# Fitting a nanobody to a urease-associated protein

An asparagine sits between a proline and a cysteine in a loop of our target, a urease-associated protein from Halomonas sp. HAL1. What should a nanobody offer this loop and the surface around it?

Target, possibly a single domain: MLQLRPNCECCDKDLPPDAAAVICSFECTFCPECANGVLAGSCPNCGGHFSPRPVRPSHLLDKYPASSERIVKAP

Starting nanobody: QVQLVESGGGLVRTGGSLRLSCAASGSIGSLYTTKWYRQAPGLQREWIATIFSRGLVVYASSVEGRFTGSRENEETVYLYLNNLEPEDTAVYYCEVRDHPIRRSYWGQGTQVTVSS

Modelled complex:
Amino acid sequence: MLQLRPNCECCDKDLPPDAAAVICSFECTFCPECANGVLAGSCPNCGGHFSPRPVRPSHLLDKYPASSERIVKAP
Amino acid sequence: QVQLVESGGGLVRTGGSLRLSCAASGSIGSLYTTKWYRQAPGLQREWIATIFSRGLVVYASSVEGRFTGSRENEETVYLYLNNLEPEDTAVYYCEVRDHPIRRSYWGQGTQVTVSS
């Protein structure tokens, strides 16, 4: 299932599970600003195109939470 | 199992330069992203640069123009730290995300200390 990653993997901005975001086929996750800007519509890892990230219905997030595995964690 | 080792830290004077490396051991694929972070004592960890598998590098505004990231090969990336200031003093960490297997790996960090 989709992880729903917690941040833009380009600029590090927060992407809560209901935020507008795009994903590639490997679920590299970016904000729309980076996707349309510096990334120019192509994934910088695989070179593929992006699709809008689907929003998981809020009542299912309790049992099936978005990923909290943020790259920057306090010790 | 993939292990990450950061190296290249040390003590330098203001205005000095260092080259950090992040080396991945084991069977890592070619579709991975390397990110650099730093953490100063008492502060939250700060993202500083991202090096994508296709060679694009993105920097935080705090380090843009002074730091340069590059990919040496499939297993090693560098972060060149130039014009260092005391505010750059921190432990520097790399993280690798292997996208096909959806896993992240973390190093233990390398200390950078910039004296005035």
């Amino acid at each position: 299932m989709l992880q729903l990653r917690p941040n833009c993997e380009c600029c590090d901005k927060d992407l809560p599970p209901d935020a507008a975001a795009v994903i590639c086929s490997f679920e590299c996750t970016f904000c729309p600003e980076c996707a349309n800007g510096v990334l120019a519509g192509s994934c910088p890892n695989c070179g593929g195109h992006f699709s809008p990230r689907p929003v998981r219905p809020s009542h299912l997030l309790d049992k099936y939470p978005a990923s909290s595995e943020r790259i920057v964690k306090a010790p | 199992q993939v292990q990450l080792v950061e190296s290249g830290g040390g003590l330098v004077r203001t205005g000095g330069s260092l080259r950090l490396s992040c080396a991945a051991s084991g069977s890592i694929g070619s579709l991975y992203t390397t990110k650099w972070y730093r953490q100063a004592p008492g502060l939250q960890r700060e993202w500083i640069a991202t090096i994508f598998s296709r060679g694009l590098v993105v920097y935080a505004s705090s380090v843009e123009g002074r730091f340069t990231g590059s990919r040496e090969n499939e297993e090693t990336v560098y972060l060149y730290l130039n014009n260092l200031e005391p505010e750059d003093t921190a432990v520097y960490y790399c993280e690798v995300r292997d996208h096909p297997i959806r896993r992240s790996y973390w190093g233990q960090g390398t200390q950078v200390t910039v004296s005035s």

All structures and binding effects here are computed, and only experiments could confirm them. Numbering runs sequentially along each chain, without an antibody scheme. Each variant alters the binder and is compared with the best design so far, initially the starting nanobody.

## 1. Leu31Arg and Ser104Ala

Problem: In CDR1, Leu31 packs against target Phe26 and Cys46, while Ser104 in CDR3 grazes target Glu69. How do Leu31Arg and Ser104Ala fare together?

Solution: The calculation strongly disfavors the pair and yields no reliable pose. Arginine's charge may suit that nonpolar patch poorly, though either replacement could be responsible.

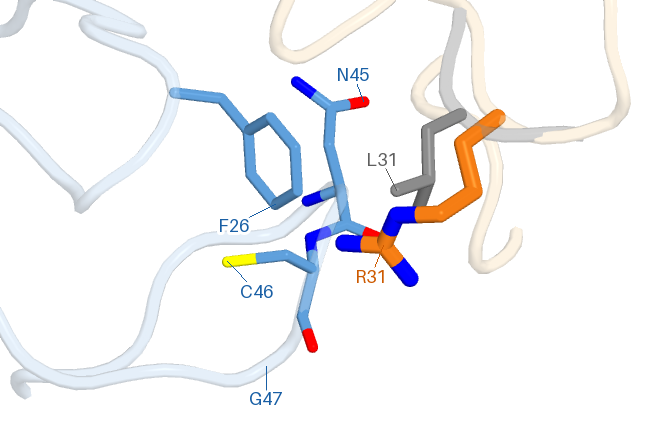
Leu31Arg, laid onto the earlier pose, with the old side chain gray, the new one orange, and target Phe26, Asn45, Cys46 and Gly47 blue. Dashes in these pictures mark polar contacts in a single prediction; the discussion ignores those that don't recur across predictions.

## 2. Thr33Gly

Problem: Thr33 in CDR1 hydrogen-bonds to target Asn45. What does Thr33Gly do?

Solution: It is strongly disfavored, and the binder cannot be placed with confidence. Glycine removes the hydroxyl and adds flexibility, and either could unsettle the fit.

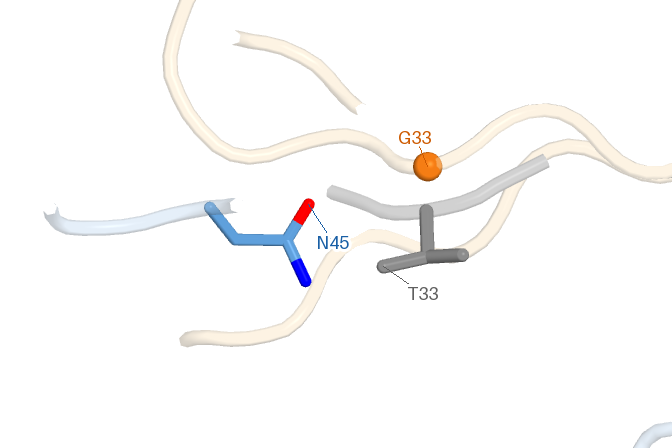
Thr33Gly beside target Asn45.

## 3. Leu56Met

Problem: Leu56 in CDR2 rests on Val38 in a target helix. What follows from Leu56Met?

Solution: The calculation is indifferent, so leucine stays. Methionine reaches target Val38 and Leu39, while binder Arg54 loses target Cys46. One flexible hydrophobic side chain apparently substitutes for another.

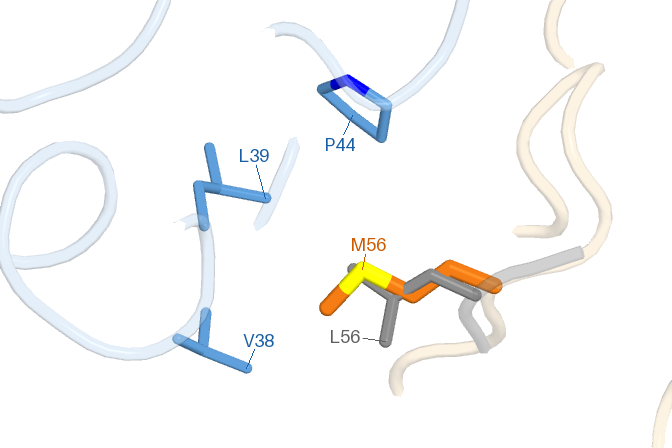
Leu56Met with target Val38, Leu39 and Pro44.

## 4. Tyr32Asp and Thr50Phe

Problem: Tyr32 in CDR1 brushes target Asn45, and Thr50 in CDR2 brushes target Glu9 and Cys10. What happens with Tyr32Asp and Thr50Phe?

Solution: Together they are strongly disfavored, with no dependable pose. Losing the tyrosine ring or crowding position 50 might explain it; this variant cannot separate the two.

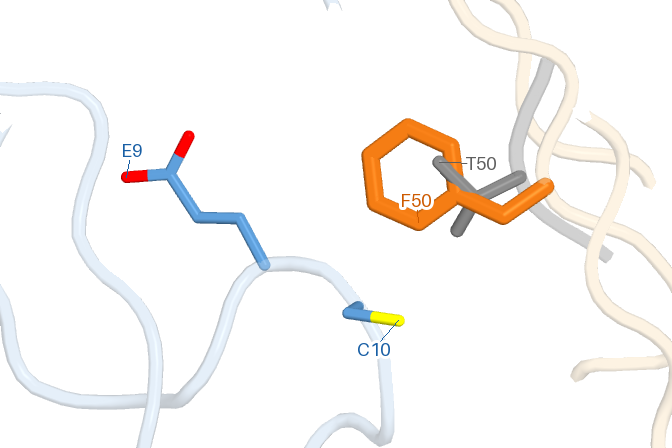
Thr50Phe near target Glu9 and Cys10.

## 5. Phe52Leu

Problem: Phe52 in CDR2 lies against target Glu9, Cys10, Phe30 and Pro44. How does Phe52Leu compare?

Solution: The calculation strongly disfavors it and settles on no trustworthy pose. Leucine is hydrophobic too, but probably cannot span this surface as a flat ring does.

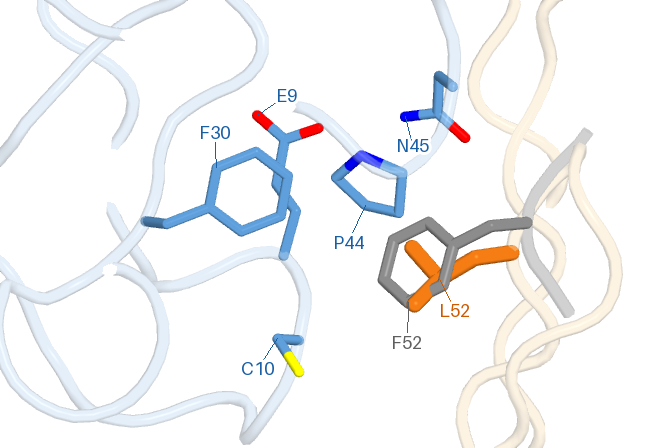
Phe52Leu among target Glu9, Cys10, Phe30, Pro44 and Asn45.

## 6. Lys35Phe and Arg97Phe

Problem: Lys35 in CDR1 touches target Glu9, and Arg97 in CDR3 lies against the like-charged target Arg5. What comes of Lys35Phe with Arg97Phe?

Solution: The pair is favored and becomes the best design so far. Both rings pack on target Ile71, and Phe35 also meets Val72, though binder Trp47 leaves target Cys11 and Asp12. Covering nonpolar surface and relieving repulsion are plausible gains, but neither replacement can claim the credit alone.

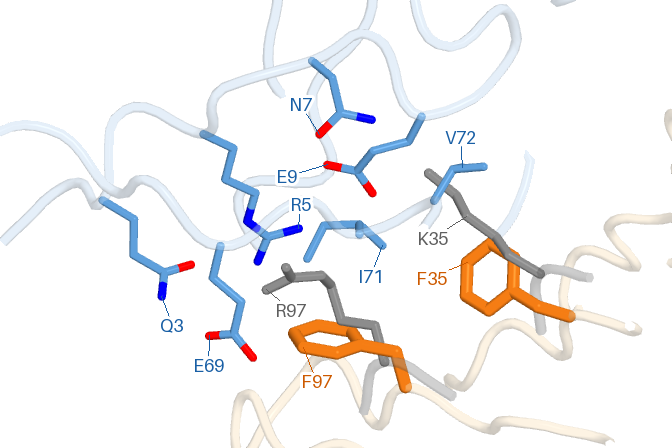
Lys35Phe and Arg97Phe with target residues including Arg5, Glu9, Ile71 and Val72.

## 7. Val58Leu and Arg102Ser

Problem: Val58 in CDR2 now scarcely reaches target Cys10. Arg102 in CDR3 touches target Gln3 and forms a salt bridge with Glu27, but sits near Arg5. What do Val58Leu and Arg102Ser bring?

Solution: The calculation favors them, and both are carried forward. Leu58 packs on target Cys10, and Ser102 hydrogen-bonds to target Gln3. Longer reach and less repulsion may together outweigh the lost salt bridge.

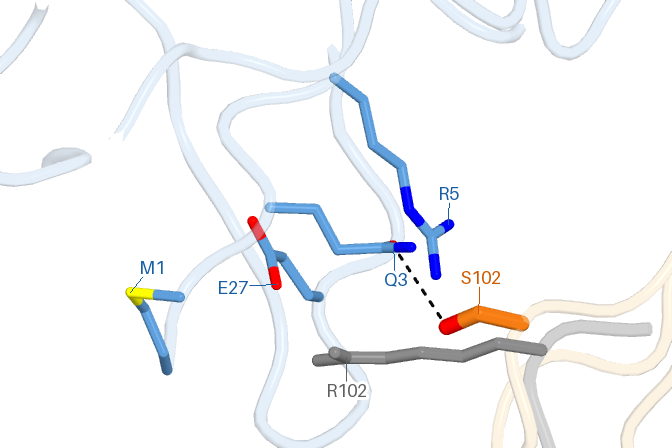
Arg102Ser with target Met1, Gln3, Arg5 and Glu27.

## 8. Phe35Lys and Leu58Asn

Problem: Phe35 covers target Ile71 and Val72, and Leu58 covers target Cys10. Where do Phe35Lys and Leu58Asn lead?

Solution: This variant is strongly disfavored. Asn58 hydrogen-bonds to the backbone of target Cys10, but Lys35 merely skims target Asn7. The binder's framework loses contacts too, Tyr37 with target Lys73 and Trp47 with target Val72. The new hydrogen bond seems poor compensation for the combined loss of packing.

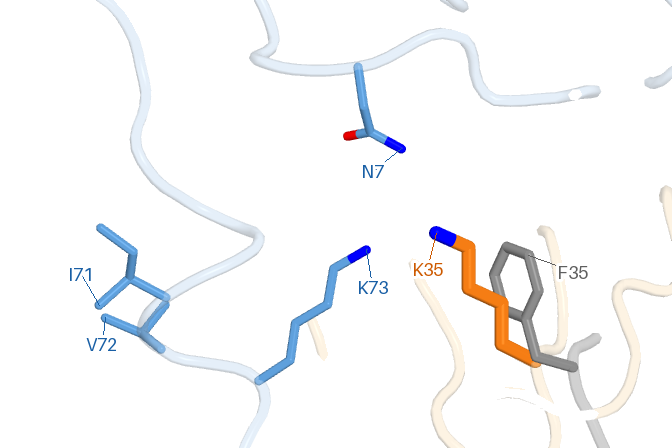
Phe35Lys with target Asn7, Ile71, Val72 and Lys73.

## 9. Leu31Ile and Phe35Ile

Problem: Leu31 sits on target Phe26 and Cys46, and Phe35 on target Ile71 and Val72. What is the effect of Leu31Ile with Phe35Ile?

Solution: The pair is neither favored nor disfavored, and is not kept. Ile31 retains leucine's contacts and adds target Asn45. Ile35 hardly reaches target Ile71, whose backbone gains a hydrogen bond from binder Tyr37. Both positions may tolerate moderate hydrophobic side chains, or opposing effects may cancel.

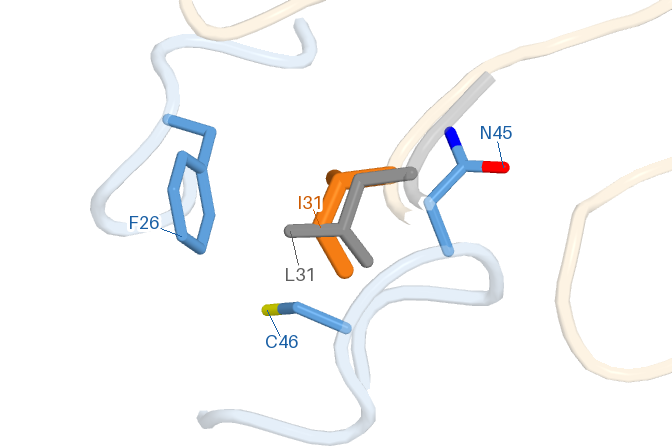
Leu31Ile with target Phe26, Asn45 and Cys46.

## 10. Ser53Val

Problem: Ser53 in CDR2 packs on target Asn45 and hydrogen-bonds to it through both backbone and side chain. What does Ser53Val change?

Solution: The calculation shows no real preference, so serine remains. Valine keeps the packing and backbone bond to target Asn45 and adds a backbone bond to Pro44, while binder His99 stops packing on Asn45. The hydroxyl appears dispensable.

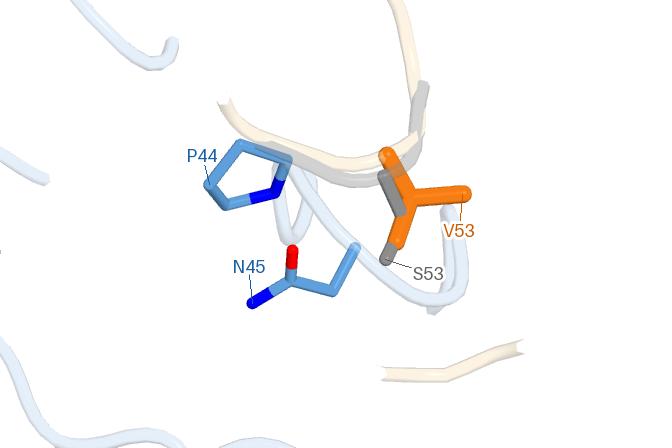
Ser53Val beside target Pro44 and Asn45.

## 11. Tyr32Gly

Problem: Tyr32 makes only glancing contact with target Asn45. How is Tyr32Gly received?

Solution: It is disfavored. Glycine also grazes target Asn45, so the contacts offer little explanation. Tyrosine may help shape CDR1, which would also fit the result for the pair containing Tyr32Asp.

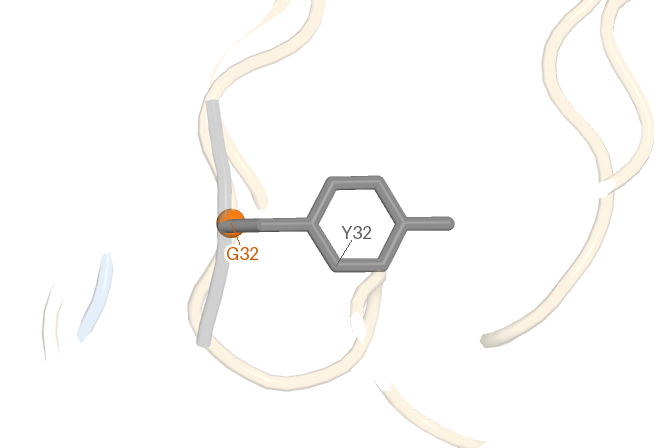
Tyr32Gly, with no target residue close enough to be drawn.

## 12. Leu31Trp

Problem: Leu31 still lies against target Phe26 and Cys46. What about Leu31Trp?

Solution: The calculation strongly disfavors it. Tryptophan touches target Phe26, Asn45 and Cys46, just as isoleucine did, so contacts alone do not explain this. Taken with the arginine and isoleucine variants, it suggests room for only a medium-sized side chain.

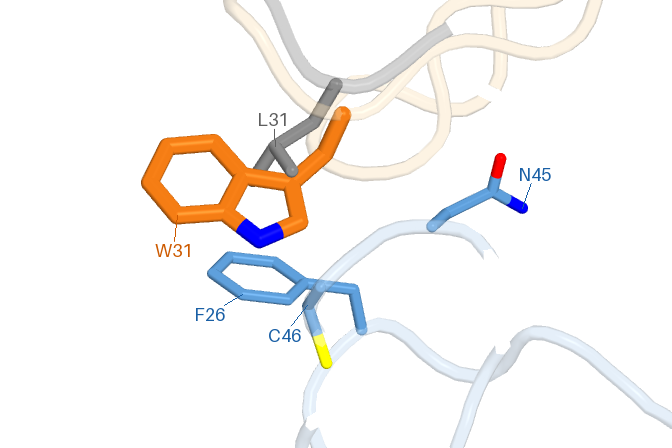
Leu31Trp with target Phe26, Asn45 and Cys46.

## 13. Ser53Ala

Problem: Ser53 meets target Asn45 through packing and hydrogen bonds. What does the calculation make of Ser53Ala?

Solution: Alanine is favored and joins the best design so far. It keeps the backbone bond and packing with target Asn45, and binder Tyr37 gains contact with target Ala74. A methyl group may fit here without the cost of burying serine's hydroxyl or accommodating valine's branches.

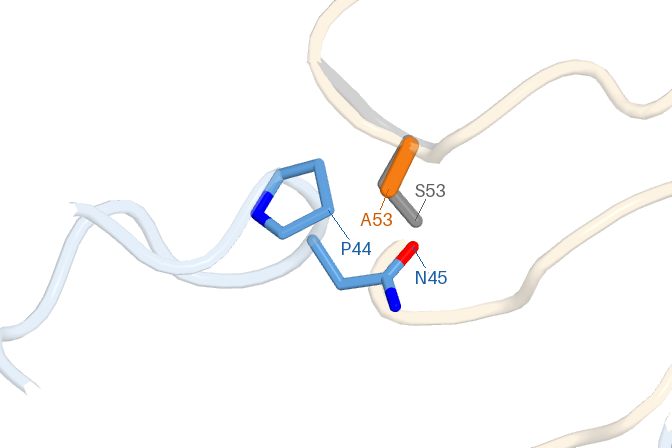
Ser53Ala beside target Pro44 and Asn45.

## 14. Leu56Trp

Problem: Leu56 leans on target Val38. How does Leu56Trp turn out?

Solution: It is strongly disfavored. Tryptophan reaches target Cys10, Val38 and Leu39, but binder Tyr37 loses its hydrogen bond to the target's Lys73 backbone, and binder Gln44 leaves target Pro75. Unlike pliable methionine, the rigid ring may shift the whole binder.

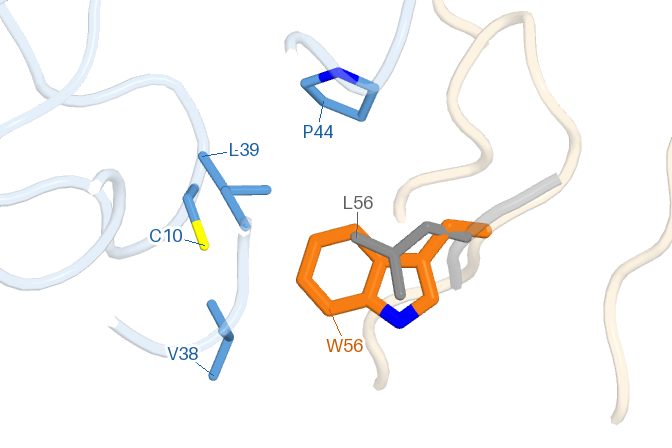
Leu56Trp with target Cys10, Val38, Leu39 and Pro44.

## 15. Phe35Trp

Problem: Phe35 packs against target Ile71 and Val72. What results from Phe35Trp?

Solution: The calculation strongly disfavors it. Tryptophan keeps both partners, and binder Ser104 gains a hydrogen bond to target Glu69. However, framework residues Gln44, Arg45 and Trp47 lose contacts with target Pro75, Lys73 and Val72, respectively. The larger ring probably pushes the target's tail away.

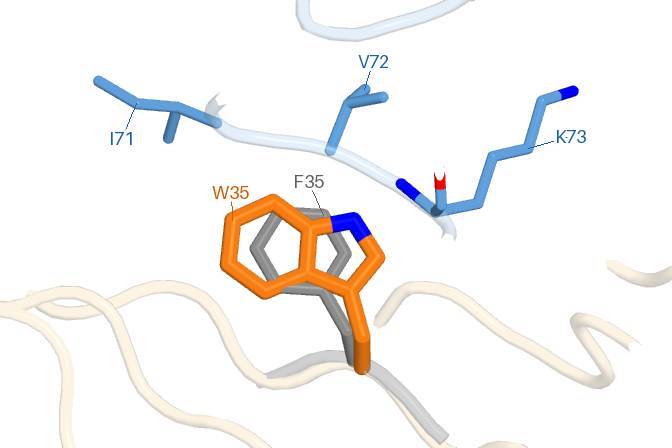
Phe35Trp with target Ile71, Val72 and Lys73.

## 16. Glu95Tyr and Ser102Leu

Problem: In CDR3, Glu95 forms a salt bridge with target Lys73, and Ser102 hydrogen-bonds to target Gln3. What do Glu95Tyr and Ser102Leu do?

Solution: The pair is disfavored. Tyr95 only skims target Glu69 and Ile71, Leu102 packs on target Gln3 without the hydrogen bond, and several framework contacts with the tail disappear. Either lost polar interaction could contribute.

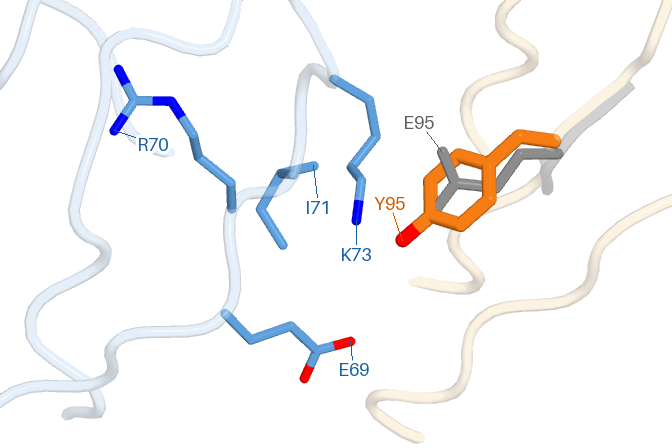
Glu95Tyr with target Glu69, Arg70, Ile71 and Lys73.

## What does this target want?

The best design overall is variant 13, carrying Lys35Phe, Ser53Ala, Val58Leu, Arg97Phe and Arg102Ser. The calculation strongly favors it over the start and models its interface with confidence.

Final nanobody: QVQLVESGGGLVRTGGSLRLSCAASGSIGSLYTTFWYRQAPGLQREWIATIFARGLVLYASSVEGRFTGSRENEETVYLYLNNLEPEDTAVYYCEVFDHPISRSYWGQGTQVTVSS

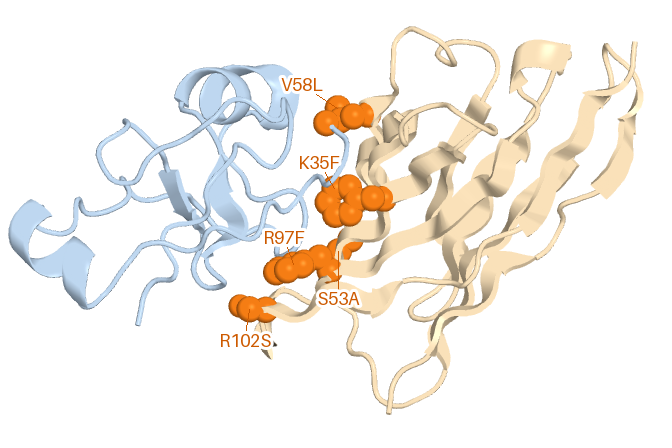
The final complex, target pale blue and binder pale orange, with side chains that differ from the start as orange spheres.

Around target Asn45, the predictions favor hydrogen bonds from binder Thr33 and the backbone of a small Ala53, with His99 also bonding in the model. Nearby, they favor a ring at binder position 52, tyrosine at 32, and medium-sized hydrophobic side chains at 31 and 56.

Along the target's tail, from Ile71 to Pro75, they favor the pairing of binder Phe35 and Phe97, with Glu95 facing target Lys73 and the framework contacts intact. Binder Leu58 on target Cys10 and Ser102 beside target Gln3 are likewise favored as a pair.

The predictions argue against tryptophan at binder positions 31, 35 and 56, glycine at 32 and 33, and leucine at 52. Less directly, they discourage positive charge near target Arg5. Extra contacts at one position are a poor bargain when the framework loses its modelled hold on the tail.